# Fitting a Minibinder to an L Domain-like Protein

The binder covers a sheet of strands and adjoining loops on an L domain-like protein from a Marinimicrobia bacterium. This surface mixes aromatic rings with small polar side chains and charges of both signs, and the 74-residue minibinder meets it with two helices.

Target sequence: MLREITLWGKKFDIEKTQEIELSNINGFIPREIGLLENLIFLNLSRNNLEGEIPAELFKLKKINTINLSYNNLSGSIPKNLGELEKIISLNLQSNKIDGTIPQSIGNLKKLNYLNLSKNLITGNLPIEILKLKKIWYFNLSNNLLSGDVSPEIIDYFSRKRLPIQNLLNGNKIKINLA

Starting binder: MSKKITEEEFDKLQDILKEFYLKDLEEKNKISEEELDDLFLDLFRLIVKAPSKGSTYEDVKKALKQMIEAFEKN

Here is the predicted structure of the unmutated complex.
Amino acid sequence: MLREITLWGKKFDIEKTQEIELSNINGFIPREIGLLENLIFLNLSRNNLEGEIPAELFKLKKINTINLSYNNLSGSIPKNLGELEKIISLNLQSNKIDGTIPQSIGNLKKLNYLNLSKNLITGNLPIEILKLKKIWYFNLSNNLLSGDVSPEIIDYFSRKRLPIQNLLNGNKIKINLA
Amino acid sequence: MSKKITEEEFDKLQDILKEFYLKDLEEKNKISEEELDDLFLDLFRLIVKAPSKGSTYEDVKKALKQMIEAFEKN
Repeated sequence: MLREITLWGKKFDIEKTQEIELSNINGFIPREIGLLENLIFLNLSRNNLEGEIPAELFKLKKINTINLSYNNLSGSIPKNLGELEKIISLNLQSNKIDGTIPQSIGNLKKLNYLNLSKNLITGNLPIEILKLKKIWYFNLSNNLLSGDVSPEIIDYFSRKRLPIQNLLNGNKIKINLA
Repeated sequence: MSKKITEEEFDKLQDILKEFYLKDLEEKNKISEEELDDLFLDLFRLIVKAPSKGSTYEDVKKALKQMIEAFEKN
């Protein structure tokens, strides 16, 4: 039975590792990070990471907090995003992430804090965001989001006290007030 | 025996962060996005570490409020 794995030249006990916080690392996020089944907190912000976020990261059933902000990560947000049953805080700010926001985002019943700002994300805001019951921080500014914001979405932002500017600023979204 | 923080109690701890954020929005205190992100990461870390440290709900609640107060004084 495998007891430990090596990520970025550092050894991690598979059963005991609940937190990872690293600085001064580069390269890719290895898919083997998904073997750390008891991982709860991951902070790899402000490093020189590149490549795609592996779908295996989003199979971690206990993870509460993921911060990958301020890196050079690329590719799309893995479609299995909605499998993060315990996620409370997800920060992917300031990367080169593209593609669209997965519809499965609506499955994140515990999500409080979402920051996807300053990326290359395209497409429409998925209507499934209306399923996010506990969200109080929601920042999608400075992306390539497009389409129209419906009255339902405007009302949702108002009721949740989410600043609409965190959706509109730096995107290609249009508001239809007629 | 350590007292386990319930799921309801974890929700209440998250509400402390929420109420701080909403108050800052209403008062237009102009906390920068970067400062806010750094603060919330520290607060989330405190909540996440509570079970492994054997911290009670009241211990974590007090620590969160102290961190917020310290931040506001700067």

All structures and binding outcomes here are computed, not measured. Each mutant is compared with the current lead, initially the starting binder.

## Y21I

Does the Y21I mutant outperform the current lead at binding?

Prediction: No, it underperforms by a wide margin. On helix 1, binder Tyr21 rests against target Trp136 and Tyr137, whereas isoleucine finds no steady partner. Binder Leu17 and Leu25 also lose contacts, suggesting that the broad ring helps seat this stretch of helix.

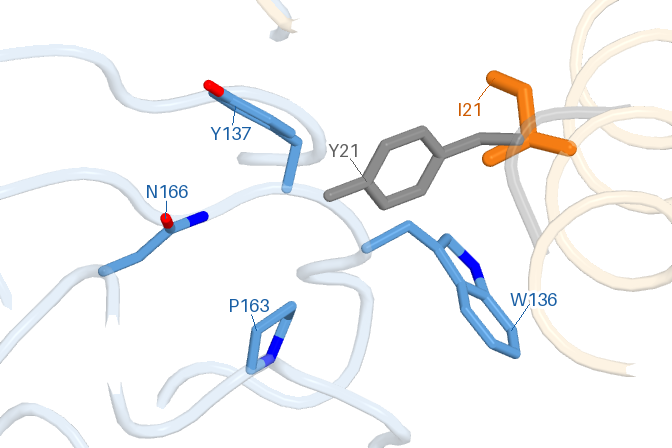
Y21I, with the old side chain gray, the new one orange, and target Trp136, Tyr137, Pro163 and Asn166 blue. Here and below, any dashes link polar atoms that lie close in one sampled model; the discussion ignores those that don't recur across predictions.

## E7R

Is binding gained or reduced with E7R?

Prediction: Reduced. Binder Glu7, on helix 1, forms a salt bridge with target Lys110. Arginine still touches that lysine but brings positive charge close to both it and target Lys134, so repulsion probably replaces attraction.

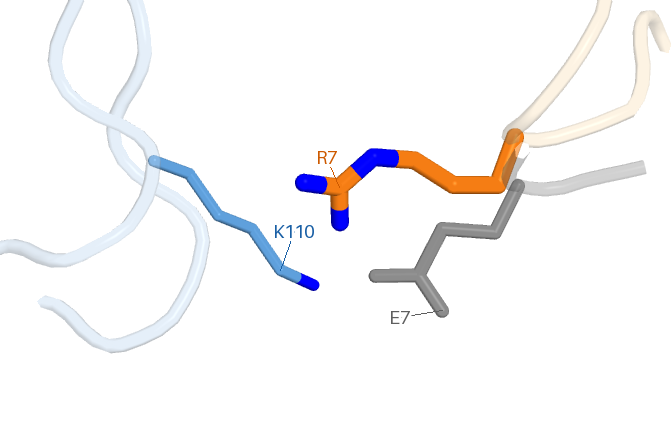
E7R beside target Lys110.

## E33R

Would swapping the current lead for E33R improve our hit?

Prediction: No, a setback. On helix 2, binder Glu33 hydrogen-bonds to target Gln93 and Asn139. Arginine loses both bonds and sits near the positive target Lys118, in a patch that seems better suited to an acidic hydrogen-bond acceptor.

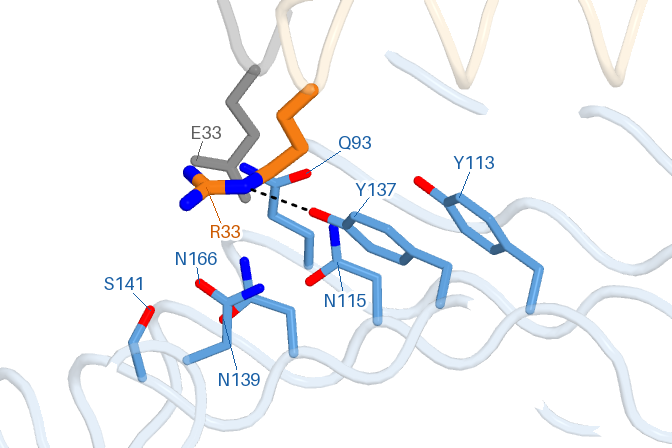
E33R among target residues including Gln93, Asn115, Tyr137 and Asn139.

## K18A

Does K18A bind better than the current lead?

Prediction: No, far worse. Binder Lys18, on helix 1, lies against target Trp136, and so does alanine, leaving the drop unexplained by the contacts. Lysine's length or charge may matter, since cations can interact favorably with aromatic rings.

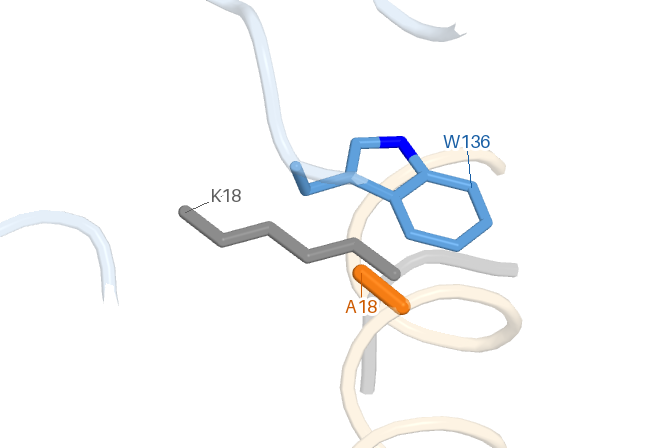
K18A beside target Trp136.

## K49R

Does K49R strengthen or weaken binding?

Prediction: It strengthens binding, and this mutant becomes the current lead. On binder helix 2, lysine and arginine both touch target Glu19 and form a salt bridge with it. The unchanged pairing offers no clear explanation, though arginine's broad guanidinium group may engage the carboxylate better.

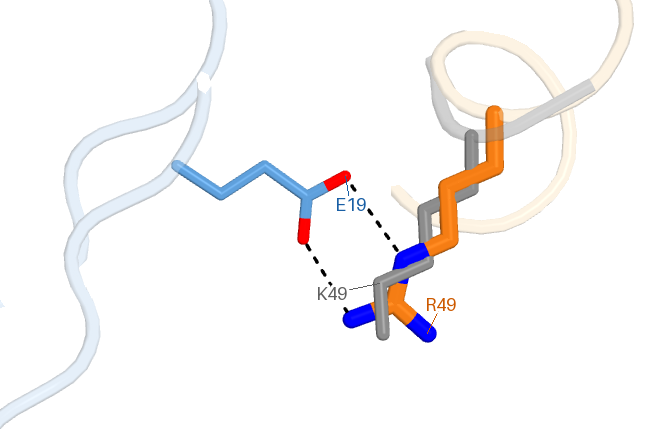
K49R beside target Glu19.

## E34D

Would adding E34D improve on the current lead?

Prediction: No, it is a lateral change and is not kept. On binder helix 2, the shorter aspartate retains the salt bridge to target Arg46, trading packing there for a hydrogen bond to target Tyr70. Other contacts come and go, but either acid appears adequate.

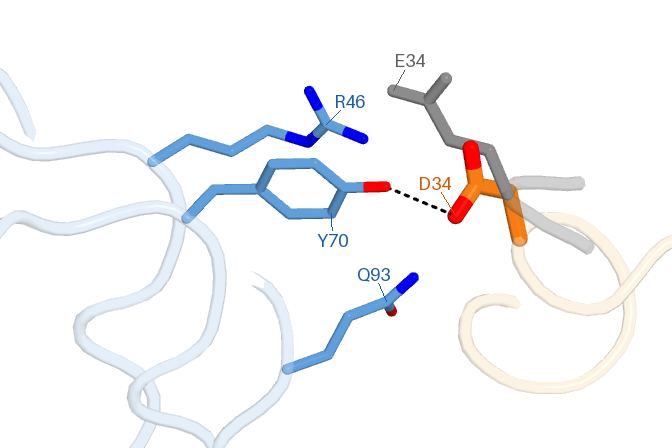
E34D with target Arg46, Tyr70 and Gln93.

## L41F

Does the L41F mutant outperform the current lead?

Prediction: No, it falls far behind. Binder Leu41, on helix 2, sits against target Phe41. The new ring also reaches target Asn43 and Asn67, but binder Phe44 loses target Ile88 and binder Val48 loses target Asn64. The added bulk may unsettle the neighboring helical turns.

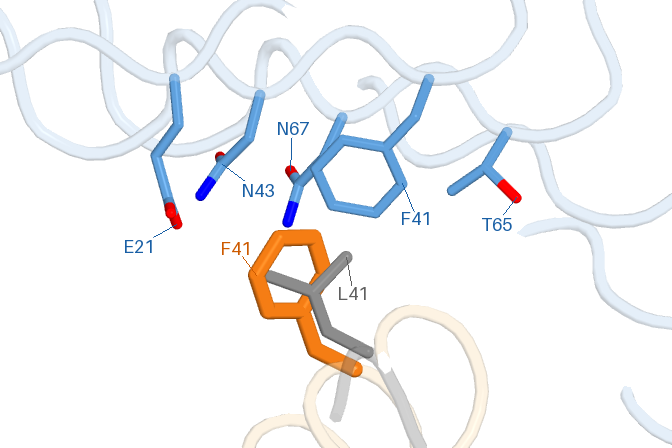
L41F with target Glu21, Phe41, Asn43, Thr65 and Asn67.

## L41T

Is binding gained or reduced with L41T?

Prediction: Neither; it is about the same, so leucine stays. Threonine keeps the contact with target Phe41, touches target Asn43 and hydrogen-bonds to target Asn67. A small hydroxyl-bearing side chain plausibly suits this partly polar spot as well as leucine does.

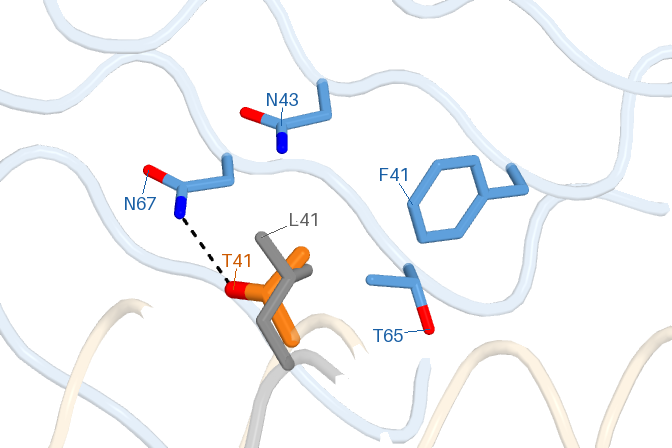
L41T with target Phe41, Asn43, Thr65 and Asn67.

## L17A

Would replacing the current lead with L17A give a better binder?

Prediction: No, a step back. Binder Leu17, on helix 1, contacts target Trp136. Alanine still reaches the ring but presumably buries less of it. Farther away, binder Val48 loses touch with target Asn64.

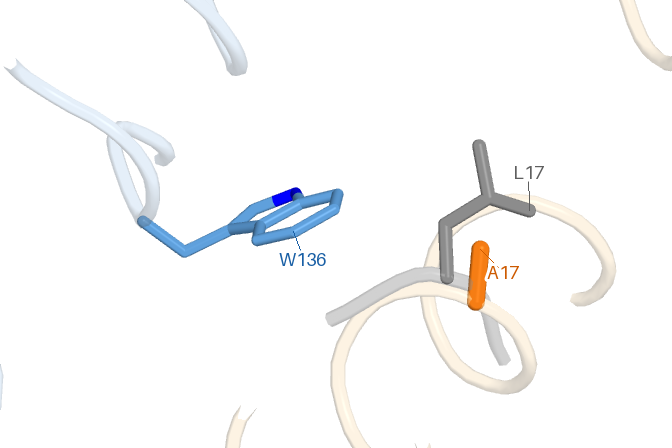
L17A beside target Trp136.

## L22F

Does L22F outdo the current lead at binding?

Prediction: No, they perform alike, and the lead stands. Binder Leu22, on helix 1, leans on target Arg161, and phenylalanine adds target Trp136. Binder Glu7 and Phe10 gain contacts while binder Leu25, Asp37 and Phe44 lose some, so the changes may cancel.

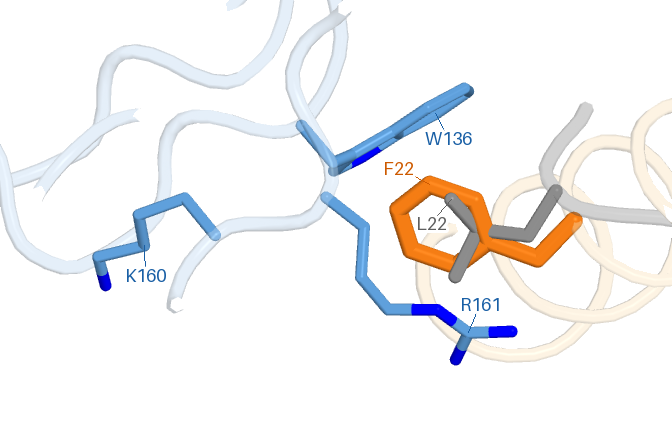
L22F with target Trp136, Lys160 and Arg161.

## L25I

Does binding rise or fall with L25I?

Prediction: Neither; it is essentially unchanged, and leucine remains. Both isomers reach from binder helix 1 to target Pro163, a hydrophobic contact that appears to tolerate different branching.

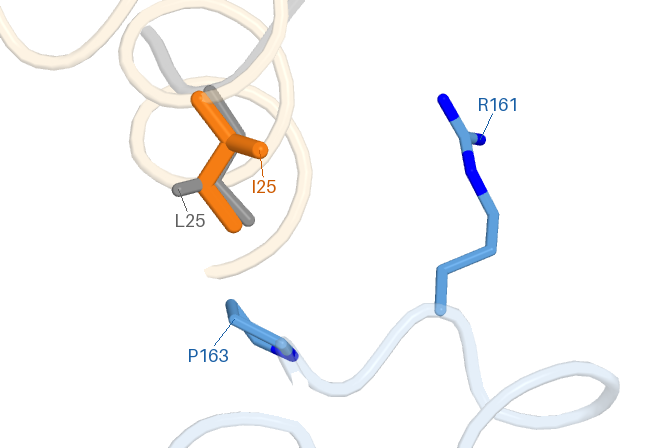
L25I with target Arg161 and Pro163.

## K18D

Would switching to K18D improve our hit?

Prediction: No, a large setback. Binder Lys18 rests on target Trp136, but the aspartate mutant cannot be placed reliably on the target, so its contacts are unknown. A short, negative side chain may be a poor partner for that ring.

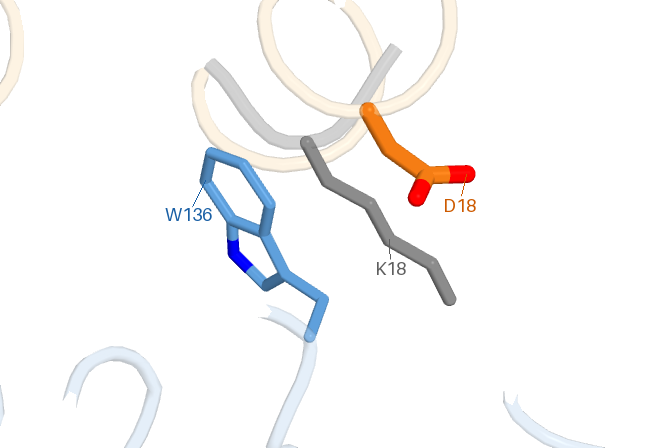
K18D with target Trp136.

## K18F

Does the K18F mutant outperform the current lead?

Prediction: No, it underperforms heavily. Phenylalanine touches target Trp136 just as lysine does, so hydrophobic contact alone seems insufficient here. Contacts shift elsewhere, with binder Asp37 and Phe44 both leaving target Tyr113, but that also happens with L22F and cannot by itself explain the drop.

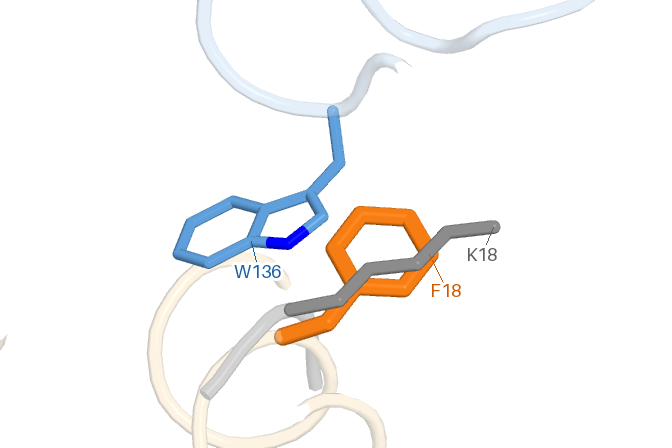
K18F beside target Trp136.

## Q14V

Is binding gained or reduced with Q14V?

Prediction: Gained, so Q14V joins K49R in the current lead. On binder helix 1, glutamine and valine both contact target Ile88 and Asn112, and the compact, nonpolar valine may match the isoleucine better. Binder Phe10 now reaches target Asn64 and Ile88, and binder Glu7 pairs with target Lys86, while binder Leu17, Leu25 and Asp37 lose contacts. Similar shifts accompany L22F without a benefit, so the cause remains uncertain.

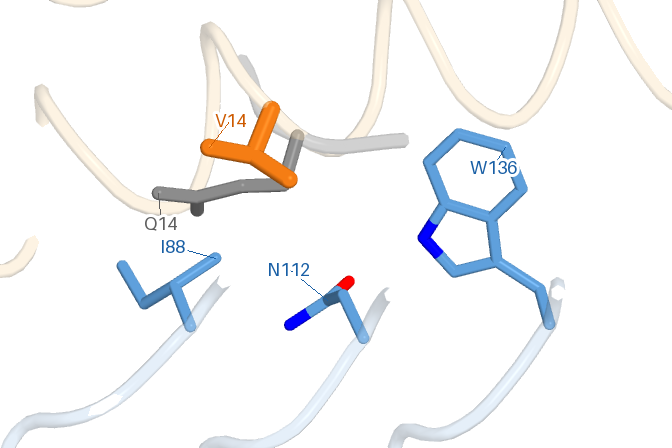
Q14V with target Ile88, Asn112 and Trp136.

## S52R

Would adding S52R improve on the current lead?

Prediction: No, a sideways move that is not carried forward. Neither serine nor arginine at this position on binder helix 2 makes a lasting target contact, which probably explains the indifference.

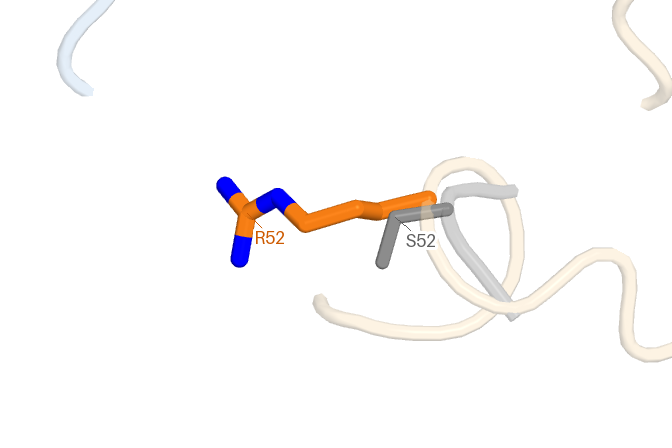
S52R, with no target residue close enough to draw.

## K18R

Does K18R bind better than the current lead?

Prediction: No, they perform alike, so lysine stays. Arginine preserves the contact with target Trp136. Set beside alanine, aspartate and phenylalanine, this suggests that the position needs a long, positively charged side chain.

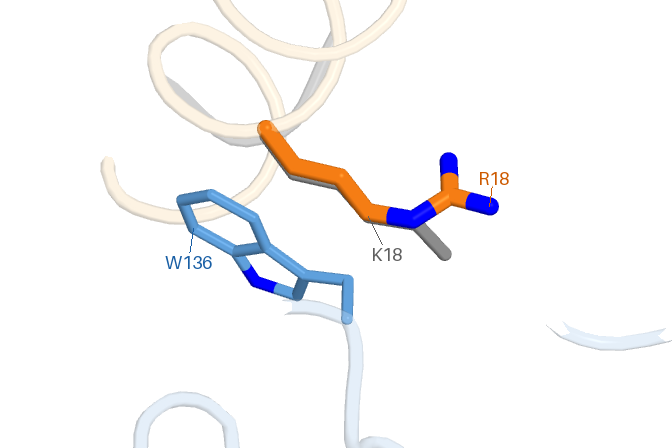
K18R beside target Trp136.

## The final design: Q14V+K49R

The best design overall carries Q14V+K49R. It is predicted to bind better than the starting binder, and its interface is modelled with confidence.

Final binder: MSKKITEEEFDKLVDILKEFYLKDLEEKNKISEEELDDLFLDLFRLIVRAPSKGSTYEDVKKALKQMIEAFEKN

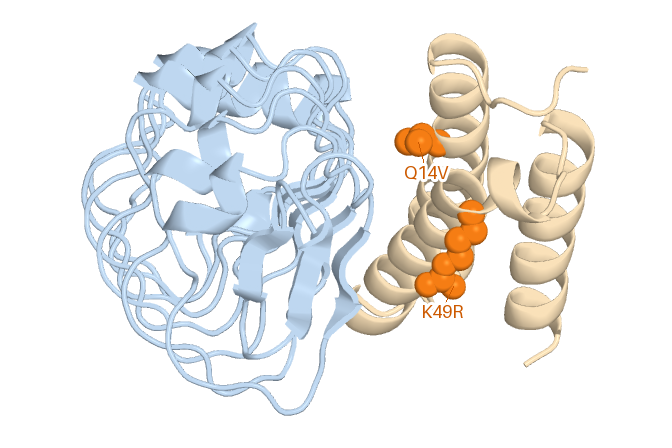
The whole final complex, with the target pale blue, the binder pale orange and the Q14V+K49R side chains as orange spheres.

## What this target wants

Around target Trp136 and Tyr137, the predictions favor an aromatic ring at binder position 21, lysine or arginine at 18, and leucine over alanine at 17. Beside target Ile88, they prefer valine to glutamine at binder position 14. Over target Phe41, binder position 41 accepts leucine or threonine. Binder Phe40, Phe44 and Val48 supply further modelled packing, though no mutant tests them.

The predictions also favor complementary polar groups: glutamate at binder position 7 near the target's lysines, glutamate at 33 for target Gln93 and Asn139, either acid at 34 for target Arg46, and arginine at 49 for target Glu19 and Glu21.

They argue against arginine at binder positions 7 and 33, a bulky ring at 41, isoleucine at 21, and losing the long cation at 18. A mutation can keep or even add contacts and still weaken predicted binding.